User: How can an antibody grip a site that mixes acidic side chains, aromatic rings and glycine-rich loop? The target is a DUF2262 domain-containing protein from Myroides.

Target sequence: MTITVKDFEVADYDQDVLQMDLAHGEEEITIAIHNMDDNLEGLLADVNTIVSDLQAFDQRGKRLIVDELYDAYCEDGSITDEAFMQGLNLISLYFTGDTAVEFMYEGGDLFGGHFLTIEMANGQFDDGVCIDG

Starting antibody Fv: VH: EVQLQESGPSLVKPSQTLSLTCSVTGDGHKTQQYSWIRKFPGNKLEYMGYIAVSAGMSYHPSLKSRISITRDTSKNQYYLQLNSVTTEDTATYYCASGDQLVWGAGTTVTVSS VL: DIVLTQSPATLSVTPGDSVSLSCRASQSPMGDYHWYQQKSHESPRLLIKYWMPEQSGIPSRFSGSGSGTDFTLSINSVETEDFGMYFCQQGKDYLMTFGGGTKLEIK

This is the structural model for those sequences.
């Protein structure tokens, strides 16, 4: 269904951020929007665009992470490409306007609880994965 | 390219609140997460916590009841607030990028009456 | 908490020597270990992050190894700019802890 501003709360860590929880598979993810420049309509449009096809965007994001990291971290072949991908869990989306979206993943046992972050603009993921922590 | 600088008081009295600012310059601020780490006398490092907008905040359990990490995006600043300080909170305080590749220079805070 | 014990506390060497610094964890951090260098009057600098490819700007003479609970930072042919403090760190389950440090000093 369509997400509106009424679905959000102000984040306790930043008064300019609105966030909500969204069901994704059997889990929940956090949707956060950065309402800085009074572009709330644009931000909500960006949210609804991604959320309307979230499973497909998530699979593309996971594929990027596998393409960037699998060979470097799984050189011995101890797990398969598919097992590596299945260990990734999307936990949040952060919308900053002008179609910019940050996808944040948790790799569970693969990355010791670190966050993996990739960025999208205009429906296309940028190169590179940021590993926090 | 990204640069971090801590600022705040160098002396705080016991039971007061320590408030520090991390100022971010350069072009990496938009999507990065930031953390606070402190170094005690005797070279003991402690990770205090971080802020990642999409994932919220995470704090060291021993500090969870009195620490707050917040941000002001319009100023490109991140804040540390540590309530009810004691002399055991005397340390050099650092902010760092979420991947710890970039660190501020640190600011030394003494808690003393 | 996972406790990290570094040894030796101080290591005195001559430039050109090759050395190994030890870090032992009280329980396995599942490969989530890192090494930092801190020179006098400077902030810490990340040298090794276990899962990441070779770090940009870090000399190849630094290398990390180990598994389970035992981790080693190796410095092949120590240079004069390498003297300072070295810390290991683990980040399992977002409860990051640091070792007590090893001081690398000139003999």
């Amino acid at each position: 269904m369509t997400i509106t501003v009424k679905d959000f709360e102000v984040a306790d860590y930043d008064q300019d951020v609105l966030q909500m929880d969204l069901a994704h598979g059997e889990e929940e993810i956090t949707i956060a929007i950065h309402n800085m420049d009074d572009n709330l309509e644009g931000l909500l449009a960006d949210v609804n665009t991604i959320v309307s096809d979230l499973q497909a965007f998530d699979q593309r994001g996971k594929r990027l992470i596998v393409d960037e990291l699998y060979d470097a971290y799984c050189e011995d072949g101890s797990i398969t490409d598919e097992a590596f991908m299945q260990g990734l869990n999307l936990i949040s989306l952060y919308f900053t306007g002008d179609t910019a979206v940050e996808f944040m993943y948790e790799g569970g046992d693969l990355f010791g609880g670190h966050f993996l972050t990739i960025e999208m603009a205009n429906g296309q993921f940028d190169d590179g994965v940021c590993i926090d922590g | 390219e990204v640069q971090l600088q801590e600022s705040g008081p160098s002396l705080v009295k016991p039971s007061q609140t320590l408030s520090l600012t991390c100022s971010v310059t350069g072009d990496g601020h938009k999507t990065q997460q930031y953390s606070w780490i402190r170094k005690f006398p005797g070279n003991k490092l402690e990770y205090m916590g971080y802020i990642a907008v999409s994932a919220g905040m995470s704090y060291h359990p021993s500090l969870k009841s009195r620490i707050s990490i917040t941000r002001d995006t319009s100023k490109n600043q991140y804040y540390l607030q540590l309530n009810s300080v004691t002399t055991e909170d005397t340390a050099t305080y650092y902010c760092a990028s979420g991947d710890q590749l970039v660190w501020g220079a640190g600011t030394t805070v003494t808690v003393s009456s | 908490d996972i406790v990290l014990t570094q040894s030796p506390a101080t290591l005195s060497v001559t430039p050109g020597d090759s050395v190994s610094l030890s870090c032992r964890a009280s329980q396995s951090p599942m490969g989530d270990y890192h090494w930092y260098q801190q020179k006098s009057h400077e902030s810490p600098r990340l040298l090794i992050k276990y899962w990441m490819p070779e770090q940009s700007g870090i000399p190849s003479r630094f290398s990390g190894s180990g598994s389970g609970t035992d981790f080693t930072l190796s410095i092949n042919s120590v240079e004069t700019e390498d003297f300072g403090m070295y810390f290991c760190q683990q980040g399992k389950d977002y409860l990051m802890t640091f070792g007590g440090g090893t001081k690398l000093e000139i003999k």

Expert: It has to cover the rings while giving buried polar groups partners to replace water. All structures and binding effects here are model predictions, and experiments could disagree. Numbering is sequential along each chain. Binder residues carry HC (heavy chain) or LC (light chain), and unprefixed residues are the target's.

User: What happens with HC G56Y and LC Y94A?

Expert: This variant is predicted to bind more weakly than the starting design, which remains the running best. HC G56 in CDR-H2 only grazes Y13, whereas LC Y94 in CDR-L3 covers G113, H114 and F115 and hydrogen-bonds to the G113 backbone. Losing that ring is a plausible cost, but the variant has no reliable pose and the mutations are not separated.

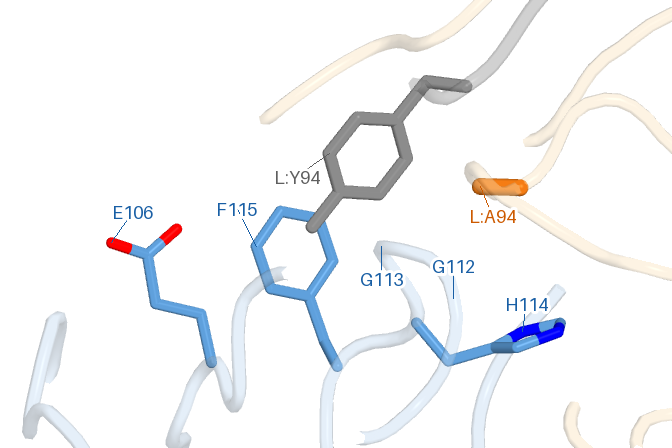
LC Y94A near target G113, H114 and F115, with the old side chain gray, the new one orange and target residues blue. The close-ups each come from a single predicted structure, whose polar contacts are dashed; a bond that most other predictions lack is treated as absent in the text.

User: And HC Y50N with HC G98I?

Expert: Predicted binding is much weaker. In the running best, HC Y50 rests against F115, and HC G98 in CDR-H3 shares a backbone hydrogen bond with G133. Asparagine removes a ring and isoleucine adds branched bulk. Either could hurt, and the model cannot place the variant with confidence.

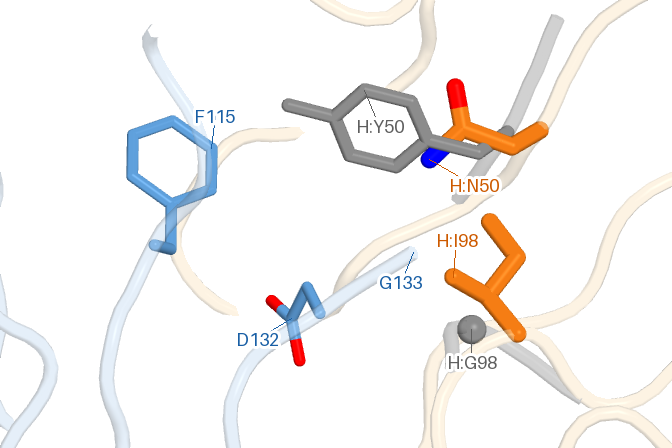
HC Y50N and HC G98I with target F115, D132 and G133.

User: What about HC D99P with LC D93G?

Expert: The pair is predicted to bind far more weakly, with no dependable pose. HC D99 only skims C130, I131 and D132, while LC D93 bonds backbone to backbone with G112. Proline restricts a loop and glycine loosens one, so either CDR3 might lose its shape.

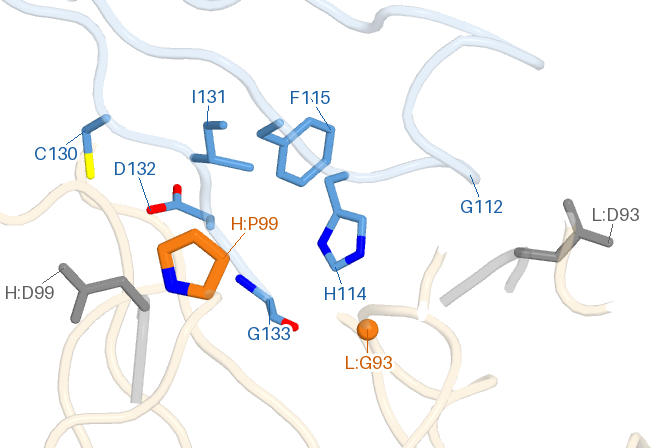
HC D99P and LC D93G laid onto the earlier pose, near target G112 and C130 to G133.

User: How do HC Q33D and HC G56Y fare together?

Expert: They are predicted to bind more tightly, and this variant becomes the running best. Position HC 33, in CDR-H1, trades contact with M104 for a place near the like-charged D132, and HC Y56 finds no lasting partner, so neither explains the gain directly. The pose shifts, however: HC Y50 moves from F115 to G133, bonding to its backbone, and HC K30 forms a salt bridge with E119. That rearrangement may be the benefit.

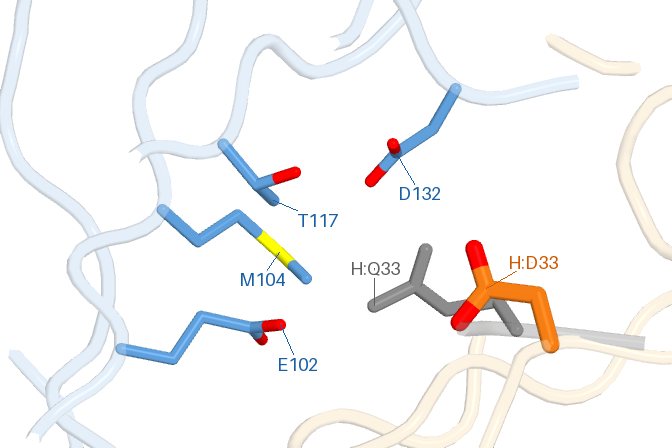
HC Q33D with target E102, M104, T117 and D132.

User: What if HC S54H and HC G98N are added?

Expert: Predicted binding is about the same, so neither is carried forward. HC S54 in CDR-H2 hydrogen-bonds to S92 and touches target Y94. Histidine keeps both, bonds to E102 and reaches L93 and M104. HC N98 only brushes G133, as the glycine does, but HC Y50 and LC K49 lose their bonds to that residue. Gains and losses may cancel.

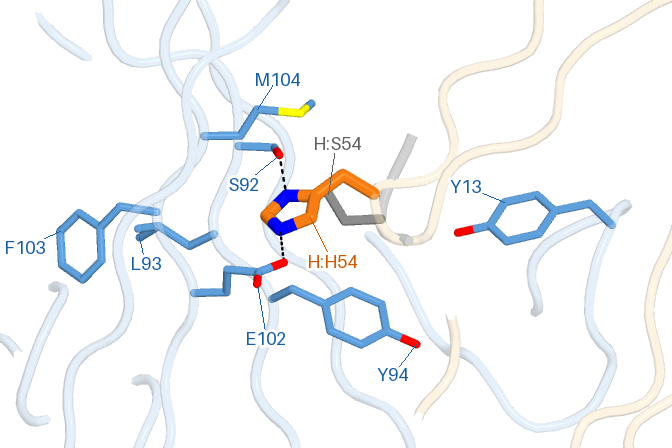
HC S54H with target S92, L93, Y94, E102 and M104.

User: What do HC M57S and LC Y94A do?

Expert: They make predicted binding much weaker and leave the pose uncertain. HC M57 has no consistent target contact in the running best, while LC Y94 now lies against H114, F115 and D132 and bonds to the F115 and D132 backbone. Suspicion falls on the lost tyrosine, though it again has company.

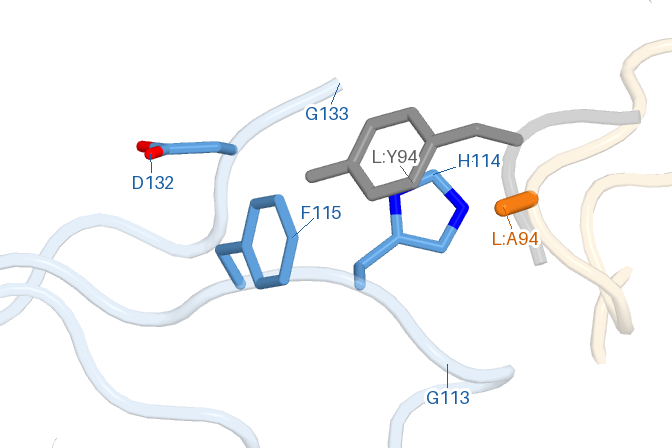
LC Y94A laid onto the earlier pose, with target H114, F115 and D132.

User: And LC D93S alone?

Expert: It is predicted to bind far more weakly, and no trustworthy pose emerges. Serine could in principle keep the backbone bond that LC D93 makes with G112, so the contacts do not explain this. Perhaps the aspartate holds CDR-L3 in shape.

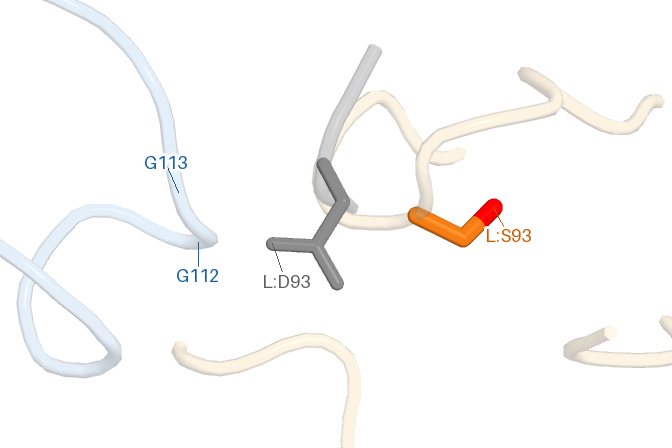
LC D93S laid onto the earlier pose, with target G112 and G113.

User: What about HC S54H by itself?

Expert: Predicted binding is stronger, giving a new running best. Histidine keeps serine's bond to S92, adds one to E102, and nestles against L93, Y94 and M104 on the target's strands. A ring with polar nitrogens seems to suit this mixed surface. The comparison also suggests that HC G98N offset the gain earlier.

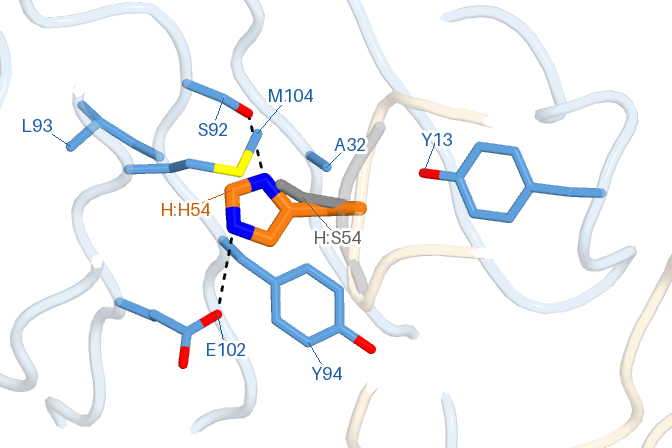
HC S54H with target S92, L93, Y94, E102 and M104.

User: How about HC A52N with HC A55G?

Expert: This variant is predicted to bind more tightly and takes over as the running best. HC A52 has no regular partner, but asparagine reaches D132 and hydrogen-bonds to it, as HC Y50 and LC Y94 now do too. HC G55 gives up alanine's contact with T30 and its backbone bond to Y13, while the HC H54 backbone gains a bond to Y13. Neutral donors around the D132 carboxylate plausibly help, though glycine's flexibility may share the credit.

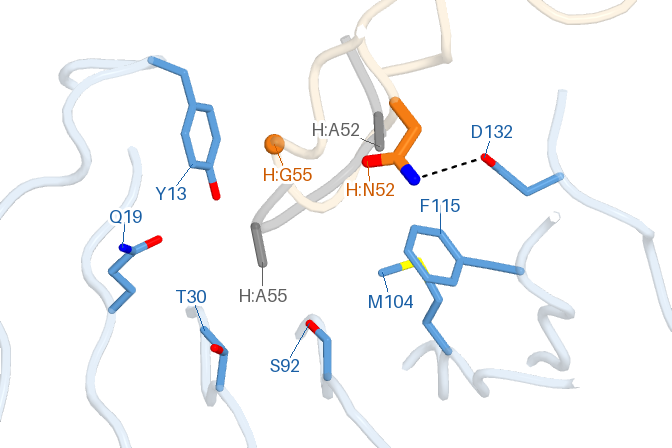
HC A52N and HC A55G with target Y13, T30 and D132.

User: Where do HC Y50G and HC G55D lead?

Expert: To much weaker predicted binding, without a credible pose. Glycine cannot replace the bonds from HC Y50 to D132 and the G133 backbone. At HC 55, which lightly contacts Y13, aspartate adds negative charge near an acidic target. Both may contribute.

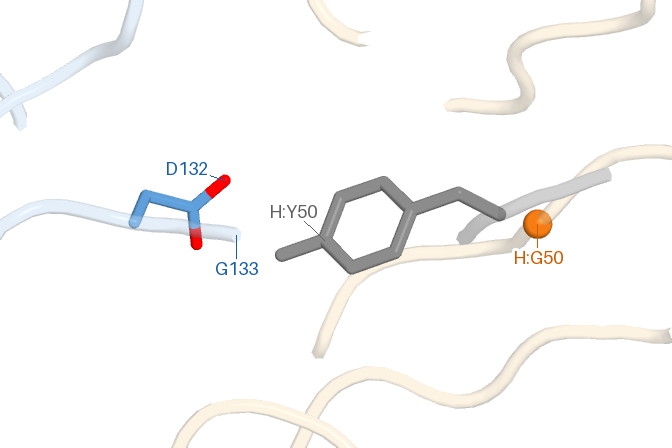
HC Y50G laid onto the earlier pose, with target D132 and G133.

User: What does LC Y94N do?

Expert: It is predicted to bind more weakly. Asparagine hydrogen-bonds to H114 and D132, but lacks tyrosine's broad contact with H114, F115 and D132 and its bonds to their stretch of backbone. HC N52 also lets go of D132. Polar contacts alone seem insufficient here.

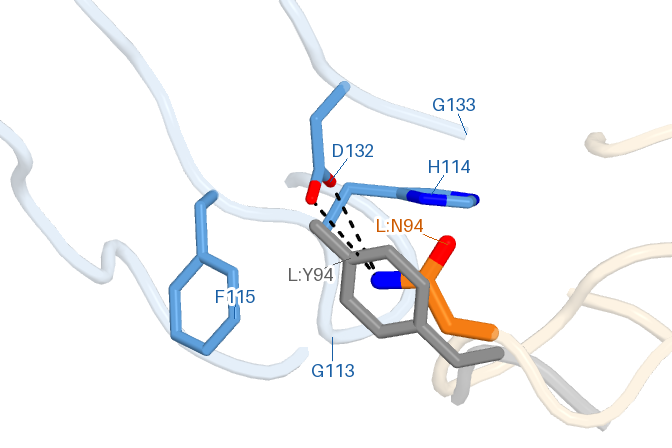
LC Y94N with target H114, F115 and D132.

User: And HC G98H?

Expert: Predicted binding is essentially unchanged, so the running best keeps glycine. Histidine turns a glancing contact with G133 into a closer one with a bond to its backbone. The cost of taking a polar ring out of water may absorb that gain.

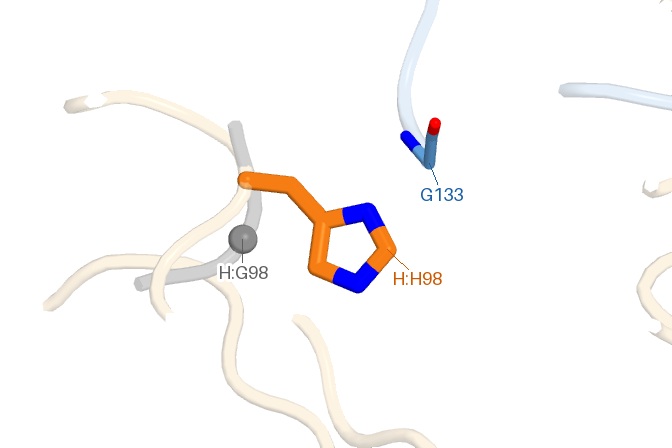
HC G98H with target G133.

User: What about HC N52K with LC K92E?

Expert: Together they are predicted to bind far more weakly. HC K52 replaces asparagine's hydrogen bond with a salt bridge to D132 and touches M104 and F115. LC E92 keeps lysine's contact with G112 but puts a negative charge near D109, and LC M30 loses touch with D109. Repulsion or a crowded lysine could be responsible; either way, the salt bridge does not compensate.

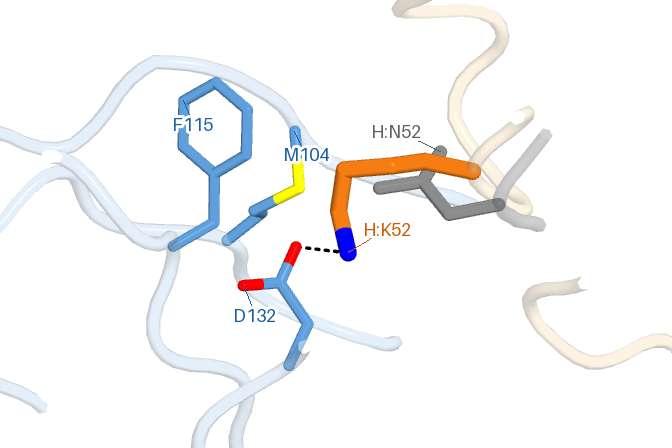
HC N52K with target M104, F115 and D132.

User: How do HC Y50L and HC I51E turn out?

Expert: Predicted binding is much weaker. HC L50 keeps none of tyrosine's hold on D132 and G133, and HC E51 hardly reaches Y13, which isoleucine lies against. HC N52 loses D132 as well. Removing a hydroxyl-bearing ring and charging a hydrophobic contact are both plausible costs.

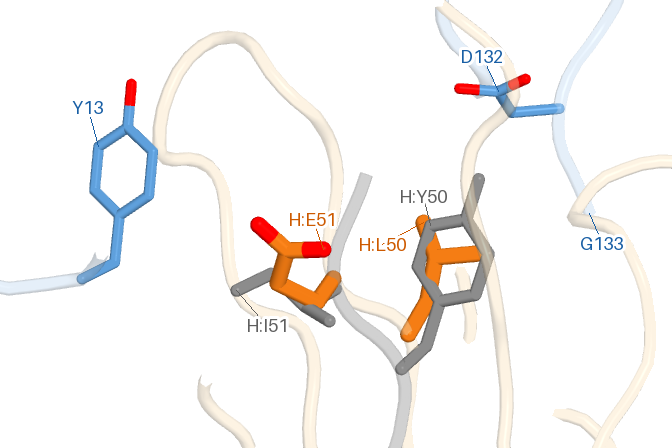
HC Y50L and HC I51E with target Y13, D132 and G133.

User: And HC Y56G with LC D93E?

Expert: This variant is predicted to bind much more weakly. HC Y56 sits against F115 in the running best, and glycine loses that contact. LC E93 keeps aspartate's charge but loses the backbone bond to G112. As with serine, this hints that LC 93 needs a precise shape, although the missing ring may matter too.

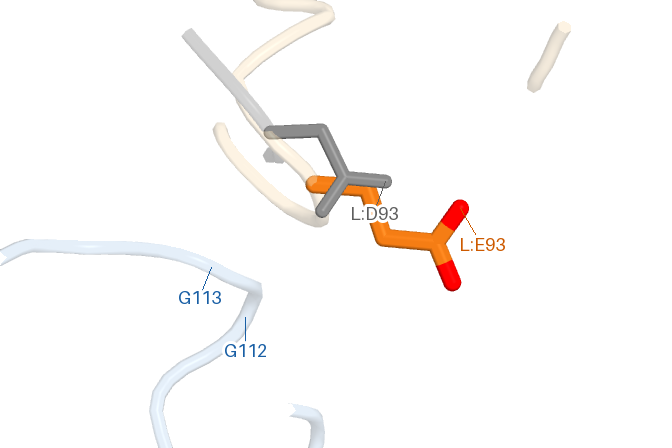
LC D93E with target G112 and G113.

User: What happens with LC Y94W?

Expert: Predicted binding is far weaker. Tryptophan touches H114, D132 and G133, but gives up F115 and tyrosine's hydrogen bonds, while HC Y50 loses its bond to the G133 backbone. The position appears to need tyrosine's particular size and hydroxyl, beyond being aromatic.

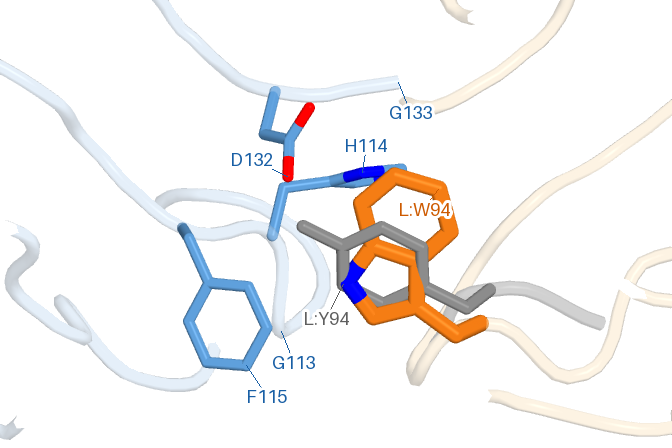
LC Y94W with target H114, F115, D132 and G133.

User: And HC G55I with LC Y94N?

Expert: The pair is predicted to bind far more weakly. HC I55 presses on Y13 more than glycine does, but LC N94 bonds to H114 and the G113 backbone, leaving tyrosine's F115 and D132 contacts behind. HC Y50 loses G133, and HC N52 its bond to D132. Since LC Y94N alone costs less, isoleucine probably adds to the damage, perhaps by straining CDR-H2.

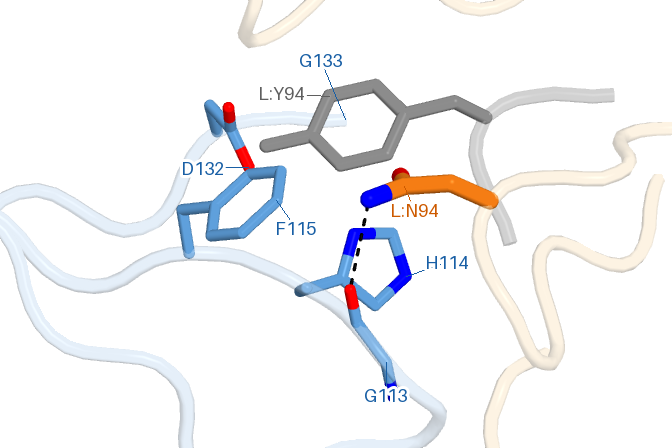
LC Y94N with target G113, H114, F115 and D132.

User: Which design is best overall?

Expert: The one carrying HC Q33D, HC A52N, HC S54H, HC A55G and HC G56Y, with the LC unchanged. It is predicted to bind much more tightly than the start, with a confidently modelled interface.

Final sequences: VH: EVQLQESGPSLVKPSQTLSLTCSVTGDGHKTQDYSWIRKFPGNKLEYMGYINVHGYMSYHPSLKSRISITRDTSKNQYYLQLNSVTTEDTATYYCASGDQLVWGAGTTVTVSS VL: DIVLTQSPATLSVTPGDSVSLSCRASQSPMGDYHWYQQKSHESPRLLIKYWMPEQSGIPSRFSGSGSGTDFTLSINSVETEDFGMYFCQQGKDYLMTFGGGTKLEIK

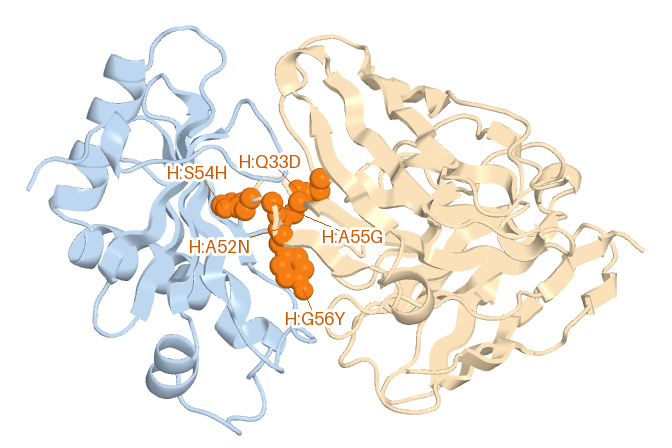
The final complex, target pale blue and binder pale orange, with side chains that differ from the start as orange spheres.

User: So what does this target want from a binder?

Expert: The predictions favor neutral hydrogen-bond donors around D132, supplied by HC Y50, HC N52 and LC Y94, and histidine at HC 54, against the strand surface around S92 and E102. They favor aspartate at LC 93, beside G112, and tyrosine at LC 94, covering H114 and F115. Single mutations support the choices at HC 54, LC 93 and LC 94, while the evidence for HC Y50, HC N52, hydrophobic HC I51, flexible HC G55 and the HC Y56 ring on F115 comes from pairs. Framework residues HC R71 and HC T73 also hold D14, though neither is varied.

The predictions argue against replacing LC D93 or LC Y94, even with similar residues, and less firmly against removing the HC Y50 ring, adding bulk at HC 55 or placing an acid near D109. Extra contacts, even a salt bridge, do not reliably improve predicted binding, especially when the bonds around D132 and G133 are disturbed.